Binder design review: a phosphopantetheine-binding protein

The target is a phosphopantetheine-binding protein from Angelakisella massiliensis, or possibly one domain of it.

Target sequence: MNPTADHRVMLEDICAIAARVCQAPEVAGQPDRNLYEDQLMDSLAFLQLLYTLEDRYGVEIYPTRLCQEDFASPRHIAALVERLRCQG

Starting minibinder: PSKRERVEEAVEELKQNLIEAHPEEPEAVEEGVKILEEIGELIIEGKTEEAKEVVREADKKFPSGPFGEVLMVPKVSLLMLAHEIELEERANQ

The two are predicted to dock like this:
Amino acid sequence: MNPTADHRVMLEDICAIAARVCQAPEVAGQPDRNLYEDQLMDSLAFLQLLYTLEDRYGVEIYPTRLCQEDFASPRHIAALVERLRCQG
Amino acid sequence: PSKRERVEEAVEELKQNLIEAHPEEPEAVEEGVKILEEIGELIIEGKTEEAKEVVREADKKFPSGPFGEVLMVPKVSLLMLAHEIELEERANQ
Repeated sequence: MNPTADHRVMLEDICAIAARVCQAPEVAGQPDRNLYEDQLMDSLAFLQLLYTLEDRYGVEIYPTRLCQEDFASPRHIAALVERLRCQG
Repeated sequence: PSKRERVEEAVEELKQNLIEAHPEEPEAVEEGVKILEEIGELIIEGKTEEAKEVVREADKKFPSGPFGEVLMVPKVSLLMLAHEIELEERANQ
């Protein structure tokens, strides 16, 4: 079984997750929204994002191994998740 | 290693990463280092909710922008470590 066979579905899912943790419903339709420019994602929202991604996609995320671009937008976050699932 | 040793080692590593990431902003780095030390001590004392308040206050001082985004990672890393330690302590009860 390959739960990420359709990357479009994962991107929509990640947009919804980002919208929820940032408490910004508009993000659900904005895969390229920069989550930092409008202060949408603070540190505790980021923490909840990481735990949600780990739980939902079965990945382990080490924040110190990320760069800013890895979580700049829902699309970047989706790319990060795909990279982690491929183990590198 | 003890809880104190684990947290102190993590704080020291995170401080060095922050210093290396922004050699051109020594005053901001010094303030960030103090924030990480404060968070670490609160975690060692088992005061995780107070550590989260320090994180929230630091977010206000360093909002969005390159340095604010860089400081986010070490703060979150310490809160994740605190959670891991709490789970281990409950498992040993």

All structures and binding outcomes here are computational predictions, and none has been tested by experiment.

The first candidate edits the starting binder with P63→T and M72→H. Predicted affinity falls sharply, and the complex cannot be modelled reliably. The binder's P63 only grazes target Q39, but its M72 lies against target Y36, D42, S43 and F46. A rigid, polar histidine may suit that partly aromatic site less than a flexible methionine, though the two edits are not separated.

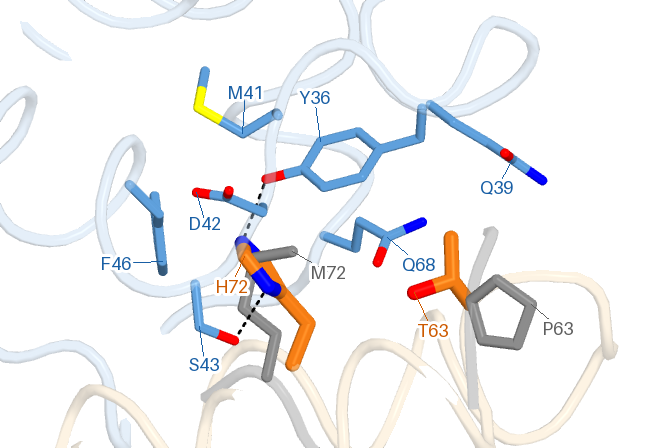
Binder edits M72→H and P63→T near target Y36, Q39, S43 and F46, with old side chains gray, new ones orange and target residues blue. These views use one predicted model apiece and draw its polar contacts as dashes; the description keeps to bonds found in a majority of the models.

With P63→K and L79→Y, the next candidate is a much poorer predicted binder than the start. It has no dependable placement on the target. The original L79, on binder helix 4, makes a hydrophobic contact with target L47. Tyrosine may fit there less well, and lysine may loosen a loop that proline stiffens, but there are no new contacts to judge by.

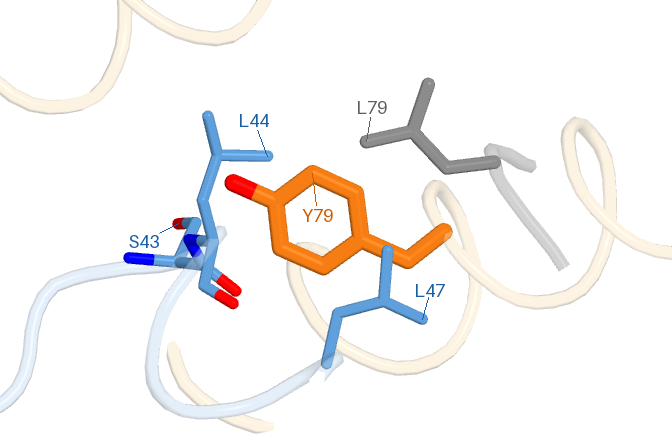
L79→Y near target S43, L44 and L47, with the variant laid onto the earlier design's pose.

Pairing P63→T with M80→W is computed to be unfavorable. The threonine makes a backbone hydrogen bond to target Q39. The tryptophan keeps methionine's contacts with target L47, Y51 and P63 and extends to L50, E54 and I61, while binder V73 loses target P63. The larger ring may gain its reach by displacing a neighbor. Since P63→T can occur in a well-defined complex, M72→H becomes the likelier cause of the first result.

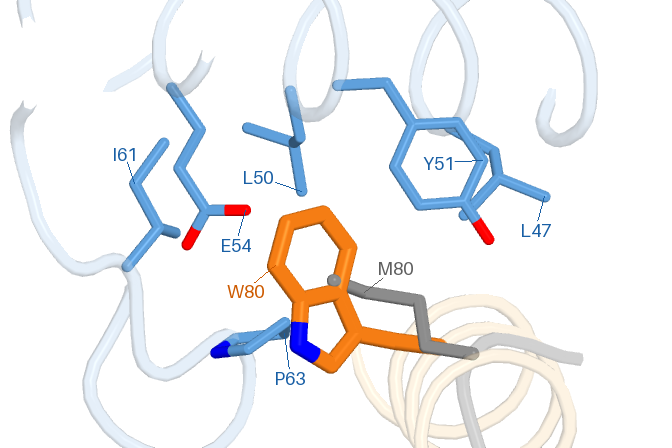
M80→W among target L47, L50, Y51, E54, I61 and P63.

D59→F and L79→A together lower predicted affinity steeply. No reliable binding arrangement emerges. In the start, D59 on binder helix 3 hydrogen bonds to both the side chain and the backbone of target S43, despite lying near the negative charge of target D42. Phenylalanine removes that repulsion but cannot replace the bonds, and alanine offers target L47 little hydrophobic surface. Either loss could matter.

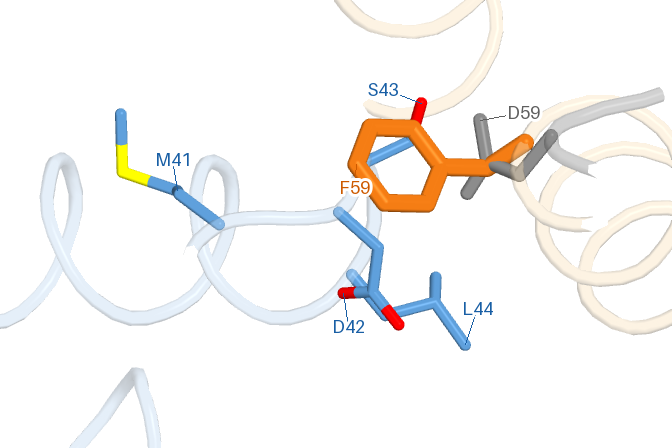
D59→F beside target D42, S43 and L44, with the variant laid onto the earlier design's pose.

A candidate carrying D59→P and P63→K is also a far poorer predicted binder. Its position on the target is again uncertain. Proline has no side-chain acceptor for target S43 and may distort binder helix 3. The lysine has already appeared in a candidate that could not be placed, so D59→P cannot take the blame alone.

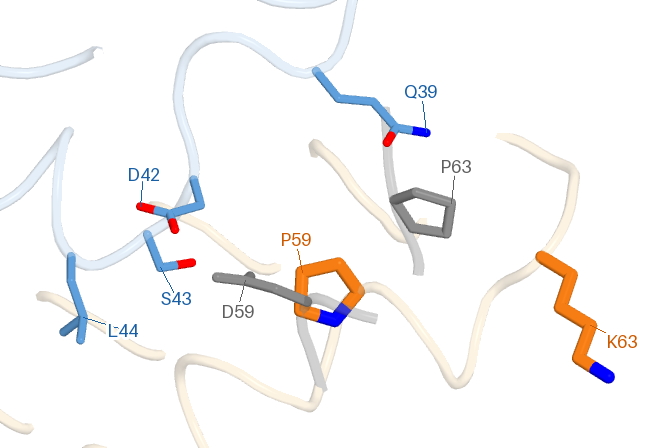
D59→P and P63→K near target Q39, D42 and S43, with the variant laid onto the earlier design's pose.

The edits E69→D and V76→T are computed to be strongly unfavorable. The shorter acid preserves glutamate's contacts with target Y36 and Q68, including the hydrogen bond to Q68. Binder V76 sits against target S43, F46 and L47, and threonine stays beside F46 and L47 while hydrogen bonding to the S43 backbone. Nearby, binder S77 replaces V73 against target P63, and M80 reaches target L50. Burying a hydroxyl among hydrophobic side chains may cost more than the new bond returns.

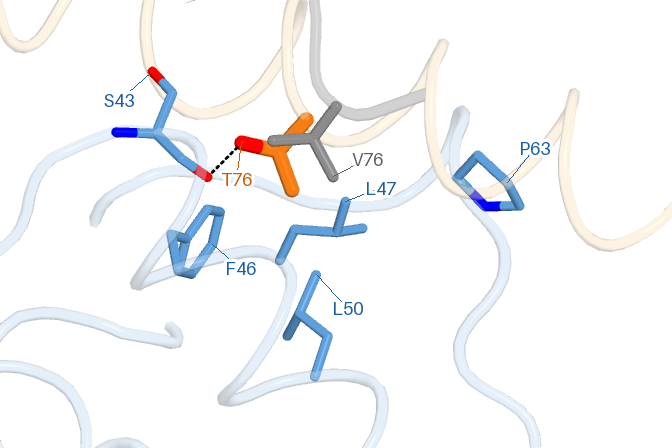
V76→T among target S43, F46, L47, L50 and P63.

Predicted affinity falls with R56→Y and L79→V. Tyrosine retains arginine's contact with target L44 and adds S43, and valine still meets target L47. The larger change is along binder helix 4, where M72 trades target S43 for M41, and V73 trades target P63 and F71 for F46 and L66. This suggests a less favorable seating of the helix, although neither edit is isolated as its cause.

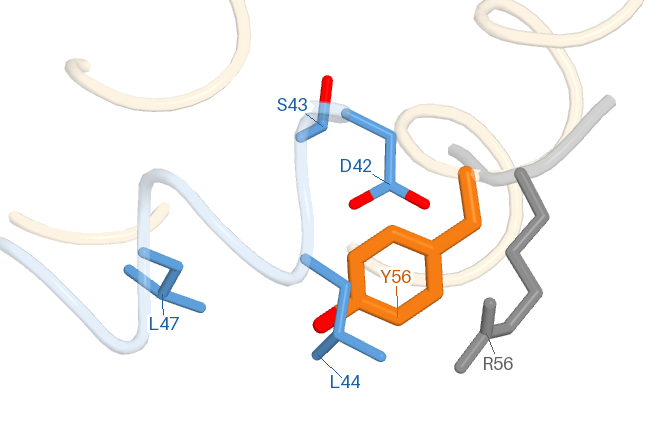
R56→Y near target D42, S43, L44 and L47.

The combination of S64→T and K75→M is computed to be favorable, and it replaces the start as the best design so far. In the binder loop, threonine keeps serine's contact with target Y36 and the hydrogen bond to its backbone, but lets go of Q39. Methionine gives up lysine's hydrogen bond to target S43 and only brushes that residue, and binder V73 loses target F71. These losses do not explain the gain. Removing a charge that is costly to shield from water is one possibility.

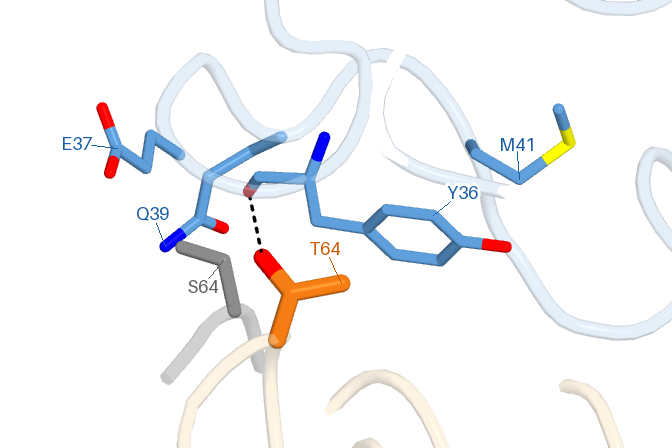
S64→T near target Y36, E37, Q39 and M41.

Adding V55→N and T64→Q to that design makes a much poorer predicted binder. At binder position 55, a hydrophobic contact with target L44 gives way to a hydrogen bond with S43. The longer glutamine in the loop bonds to target Q39 but leaves Y36 and its backbone. Such bonds compete with water and probably do not repay the lost packing.

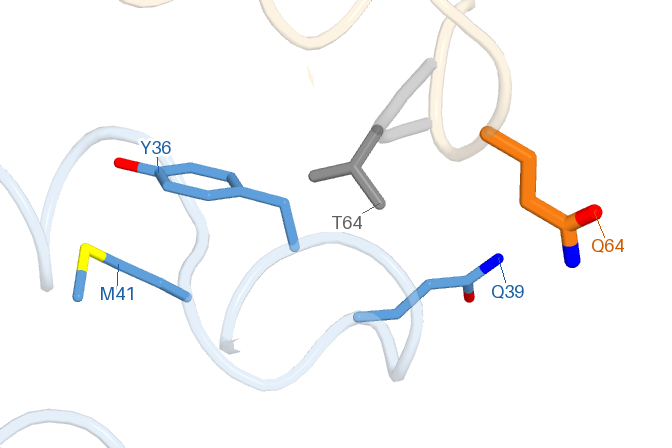
T64→Q near target Y36, Q39 and M41.

With K52→M and L79→Y, predicted affinity drops far below that of the best design so far. Binder K52 rests against target L44, presumably through its aliphatic stem, whereas methionine leaves L44 and only skims L47. Tyrosine still contacts target L47, and binder V73 moves from target T64 to F46. Both candidates containing L79→Y have large predicted losses, which suggests that the ring is a poor substitute for leucine, though each has another edit.

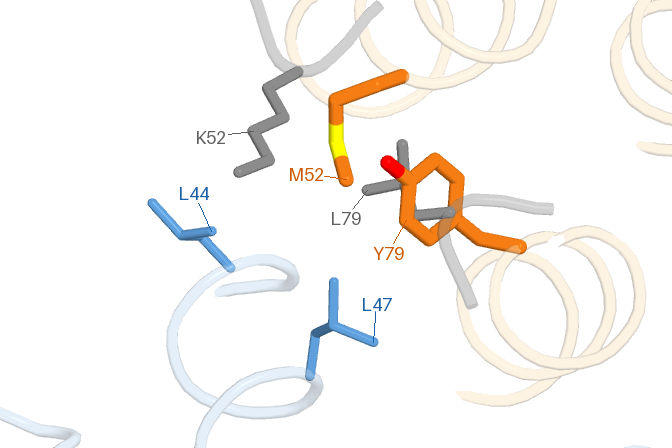
L79→Y and K52→M beside target L44 and L47.

The next candidate carries N17→L and E69→W and is a better predicted binder, becoming the best design so far. On binder helix 1, leucine reaches target T64, where asparagine has no lasting contact. Glutamate at position 69 engages only target Q68, whereas tryptophan gives up that hydrogen bond and spreads across target Y36, F46, C67, Q68 and F71. Backbone hydrogen bonds also form from binder W69 and G65 to target Y36. A broad ring plausibly suits this aromatic patch, but the credit is shared with leucine.

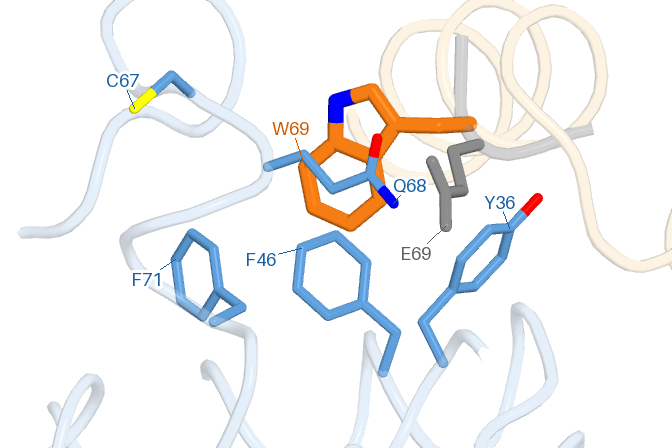
E69→W among target Y36, F46, C67, Q68 and F71.

Introducing D59→W and W69→L is computed to be very unfavorable. The model no longer settles on a clear complex. The edits remove both the aspartate that bonds to target S43 and the ring that covers target Y36, F46 and F71. Every replacement of binder D59 has now coincided with an uncertain placement, which supports a role for its hydrogen bonds even though none is tested alone.

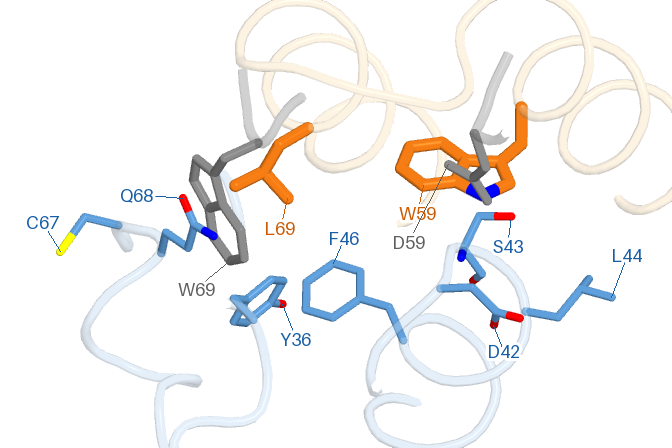
W69→L and D59→W near target Y36, D42, S43, F46 and Q68.

T64→E with V76→Y also brings a large fall in predicted affinity. This complex is too uncertain for new contacts to be read. In the best design so far, binder T64 touches target E37 and hydrogen bonds to Q39, so glutamate could bring like charges together. Tyrosine is probably too bulky for valine's place against target S43, F46 and L47.

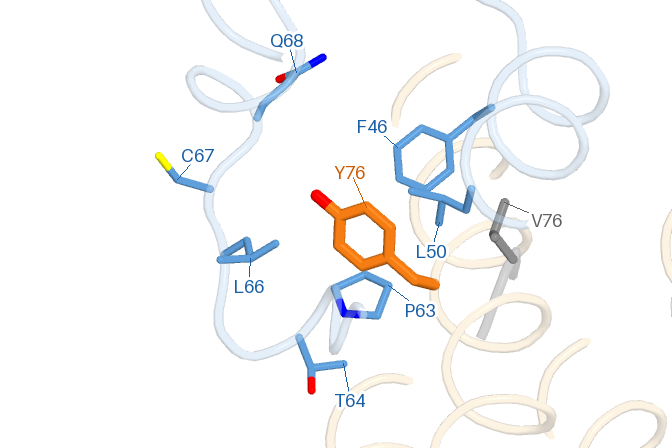
V76→Y with target F46, L50, P63, T64, L66, C67 and Q68.

The candidate with L17→V and V76→L is a far poorer predicted binder. The shorter residue at binder position 17 no longer holds contact with target T64. Leucine at position 76 keeps target S43, F46 and L47 and adds P63, and the binder's T64 gains target Y36. However, binder W69 loses target F71 and M72 loses target D42. Even a slightly larger side chain at this central position may push its neighbors out of place.

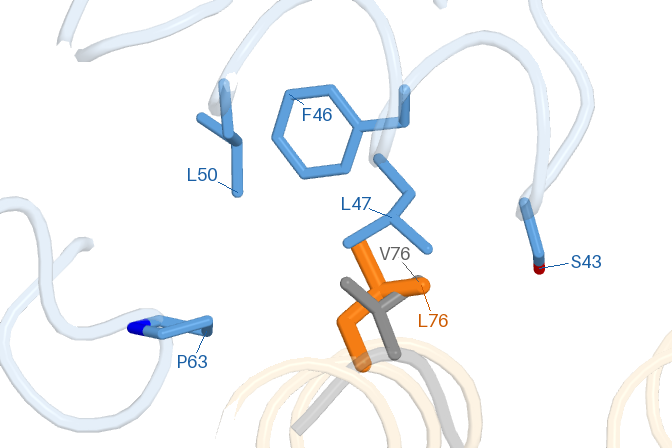
V76→L among target S43, F46, L47, L50 and P63.

Predicted affinity falls when W69→Y is combined with V73→F. Tyrosine withdraws from most of tryptophan's patch, touching only target Q68 and bonding to its backbone. Phenylalanine keeps valine's contact with target P63, leaves T64 and takes over F46, C67, Q68 and F71. The two binder positions appear to compete for the same surface, and the new arrangement leaves target Y36 without the ring at position 69.

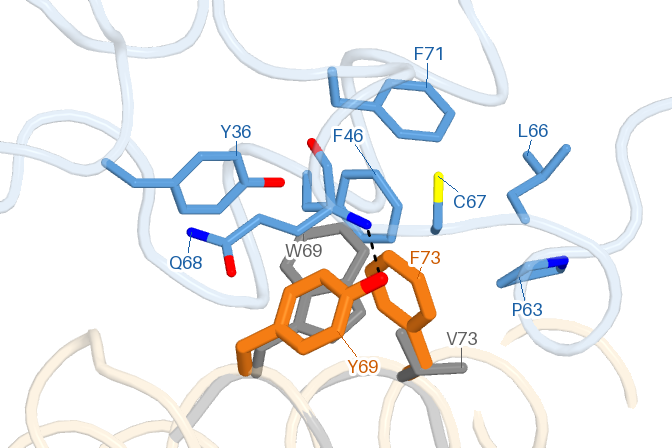
W69→Y and V73→F near target Y36, F46, P63, C67, Q68 and F71.

W69→I together with S77→R is computed to be unfavorable. Isoleucine reaches target Y36 and Q68 but not F46, C67 or F71. The backbone bonds from binder positions 65 and 69 to target Y36 disappear, as does the contact between binder M72 and target D42. Arginine lies more fully against target P63 and T64 than serine does, but this apparently cannot make up for the missing tryptophan.

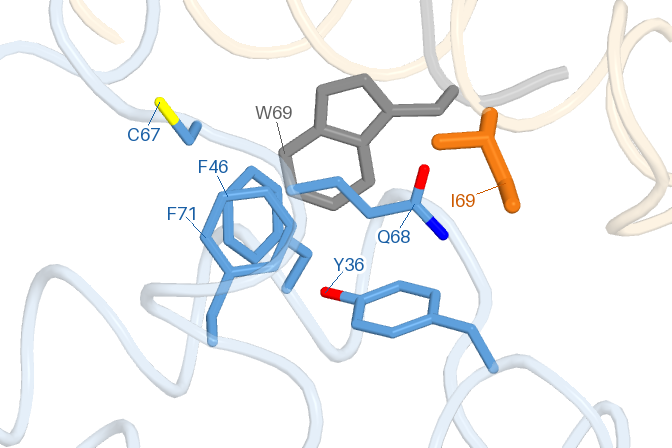
W69→I near target Y36, F46, C67, Q68 and F71.

With L17→P and V76→L, predicted affinity falls steeply. Proline loses leucine's contact with target T64 and may bend binder helix 1. Leucine at position 76 again reaches target P63, this time at the expense of L47. The binder's T64 gains target Y36, but G65 loses its bond to that residue and M72 leaves target D42. Both candidates with V76→L also give up L17, so the effects of crowding and of that lost contact remain entangled.

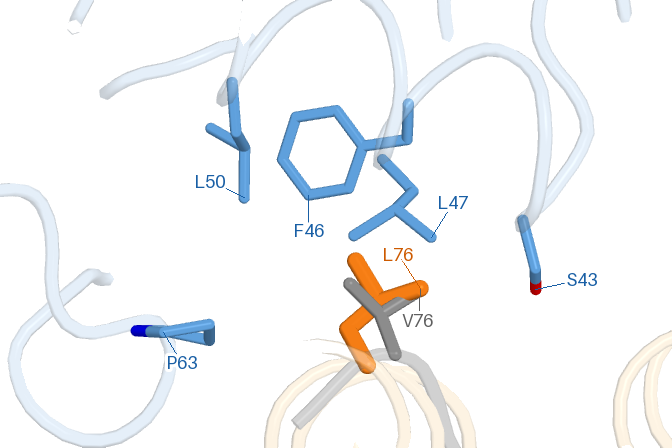
V76→L near target S43, F46, L47, L50 and P63.

The edits V55→I and T64→I yield a poorer predicted binder. Although larger than valine, isoleucine at position 55 makes only glancing contact with target S43 and L44. In the loop, isoleucine exchanges threonine's contact with target E37 and hydrogen bond to Q39 for contact with Y36. Binder G65 and W69 lose their backbone bonds to Y36, and M72 loses target D42. A small hydroxyl-bearing residue may position this loop better.

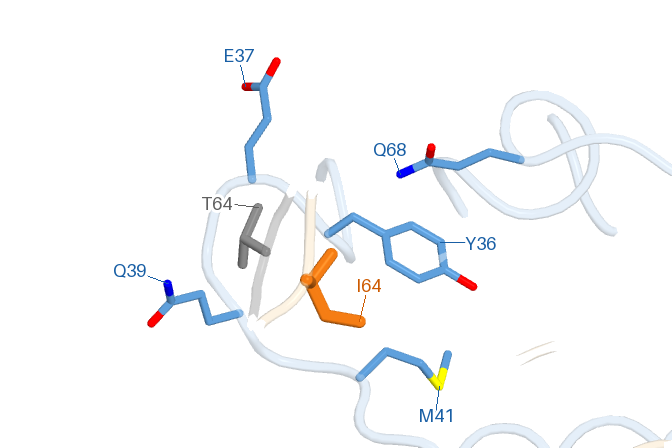
T64→I near target Y36, E37, Q39, M41 and Q68.

Predicted affinity rises with P74→N and H83→R, and this candidate becomes the best design so far. Asparagine lightly touches target T64, where proline makes no consistent contact, and arginine lies against target Y51 as histidine does. The binder's T64 gains target Y36, while W69 loses target C67 and M72 loses target D42. The contacts offer little explanation. Removing proline may regularize binder helix 4, and arginine may form a cation–π interaction with the tyrosine, but both are inferences.

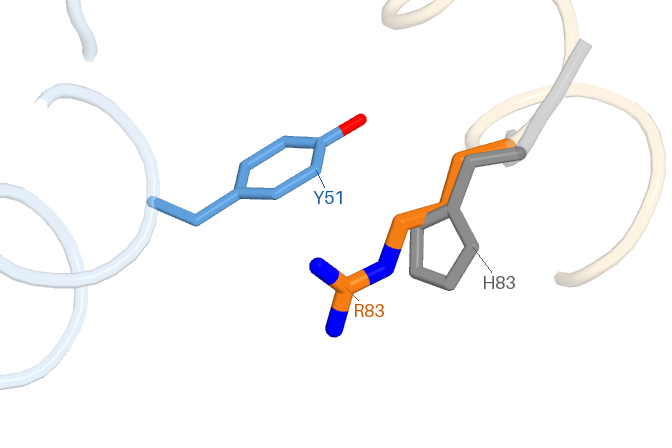
H83→R beside target Y51.

That design is the best overall, carrying N17→L, S64→T, E69→W, P74→N, K75→M and H83→R. It is a far better predicted binder than the start, and its interface is modelled with confidence.

Final sequence: PSKRERVEEAVEELKQLLIEAHPEEPEAVEEGVKILEEIGELIIEGKTEEAKEVVREADKKFPTGPFGWVLMVNMVSLLMLAREIELEERANQ

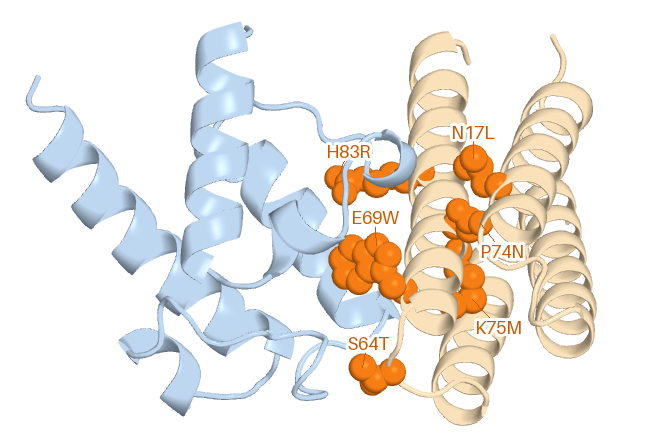
The final complex, with the target pale blue, the binder pale orange and side chains that differ from the start shown as orange spheres.

On this target, the predictions favor a binder helix laid across the hydrophobic surface formed by F46, L47, L50, Y51 and P63. The center takes moderately sized nonpolar side chains: binder M72 against target Y36, S43 and F46, V73 against target P63 and T64, V76 against target F46 and L47, L79 against target L47, and M80 between target L47, L50, Y51 and P63. The favored place for a large ring is binder position 69, where tryptophan spans target Y36, F46, Q68 and F71.

Around that center, the predictions favor keeping binder D59 hydrogen bonded to target S43, even with target D42 nearby, and keeping binder K52, V55 and R56 against target L44. They also favor a small hydroxyl-bearing residue at binder position 64, in the loop beside target Y36, along with binder L17 on target T64 and binder R83 on target Y51. Binder N74 and M75 belong to favorable pairs but have little contact with the target.

The predictions argue against added bulk at binder positions 73, 76, 79 and 80, polar substitutes at 55, 72 and 76, and smaller side chains at 17, 69 and 79. An extra contact or hydrogen bond often accompanies a fall in predicted affinity, especially when neighboring contacts shift. Because every candidate carries a pair of edits, these preferences describe patterns across candidates, and the effect of any single edit remains uncertain.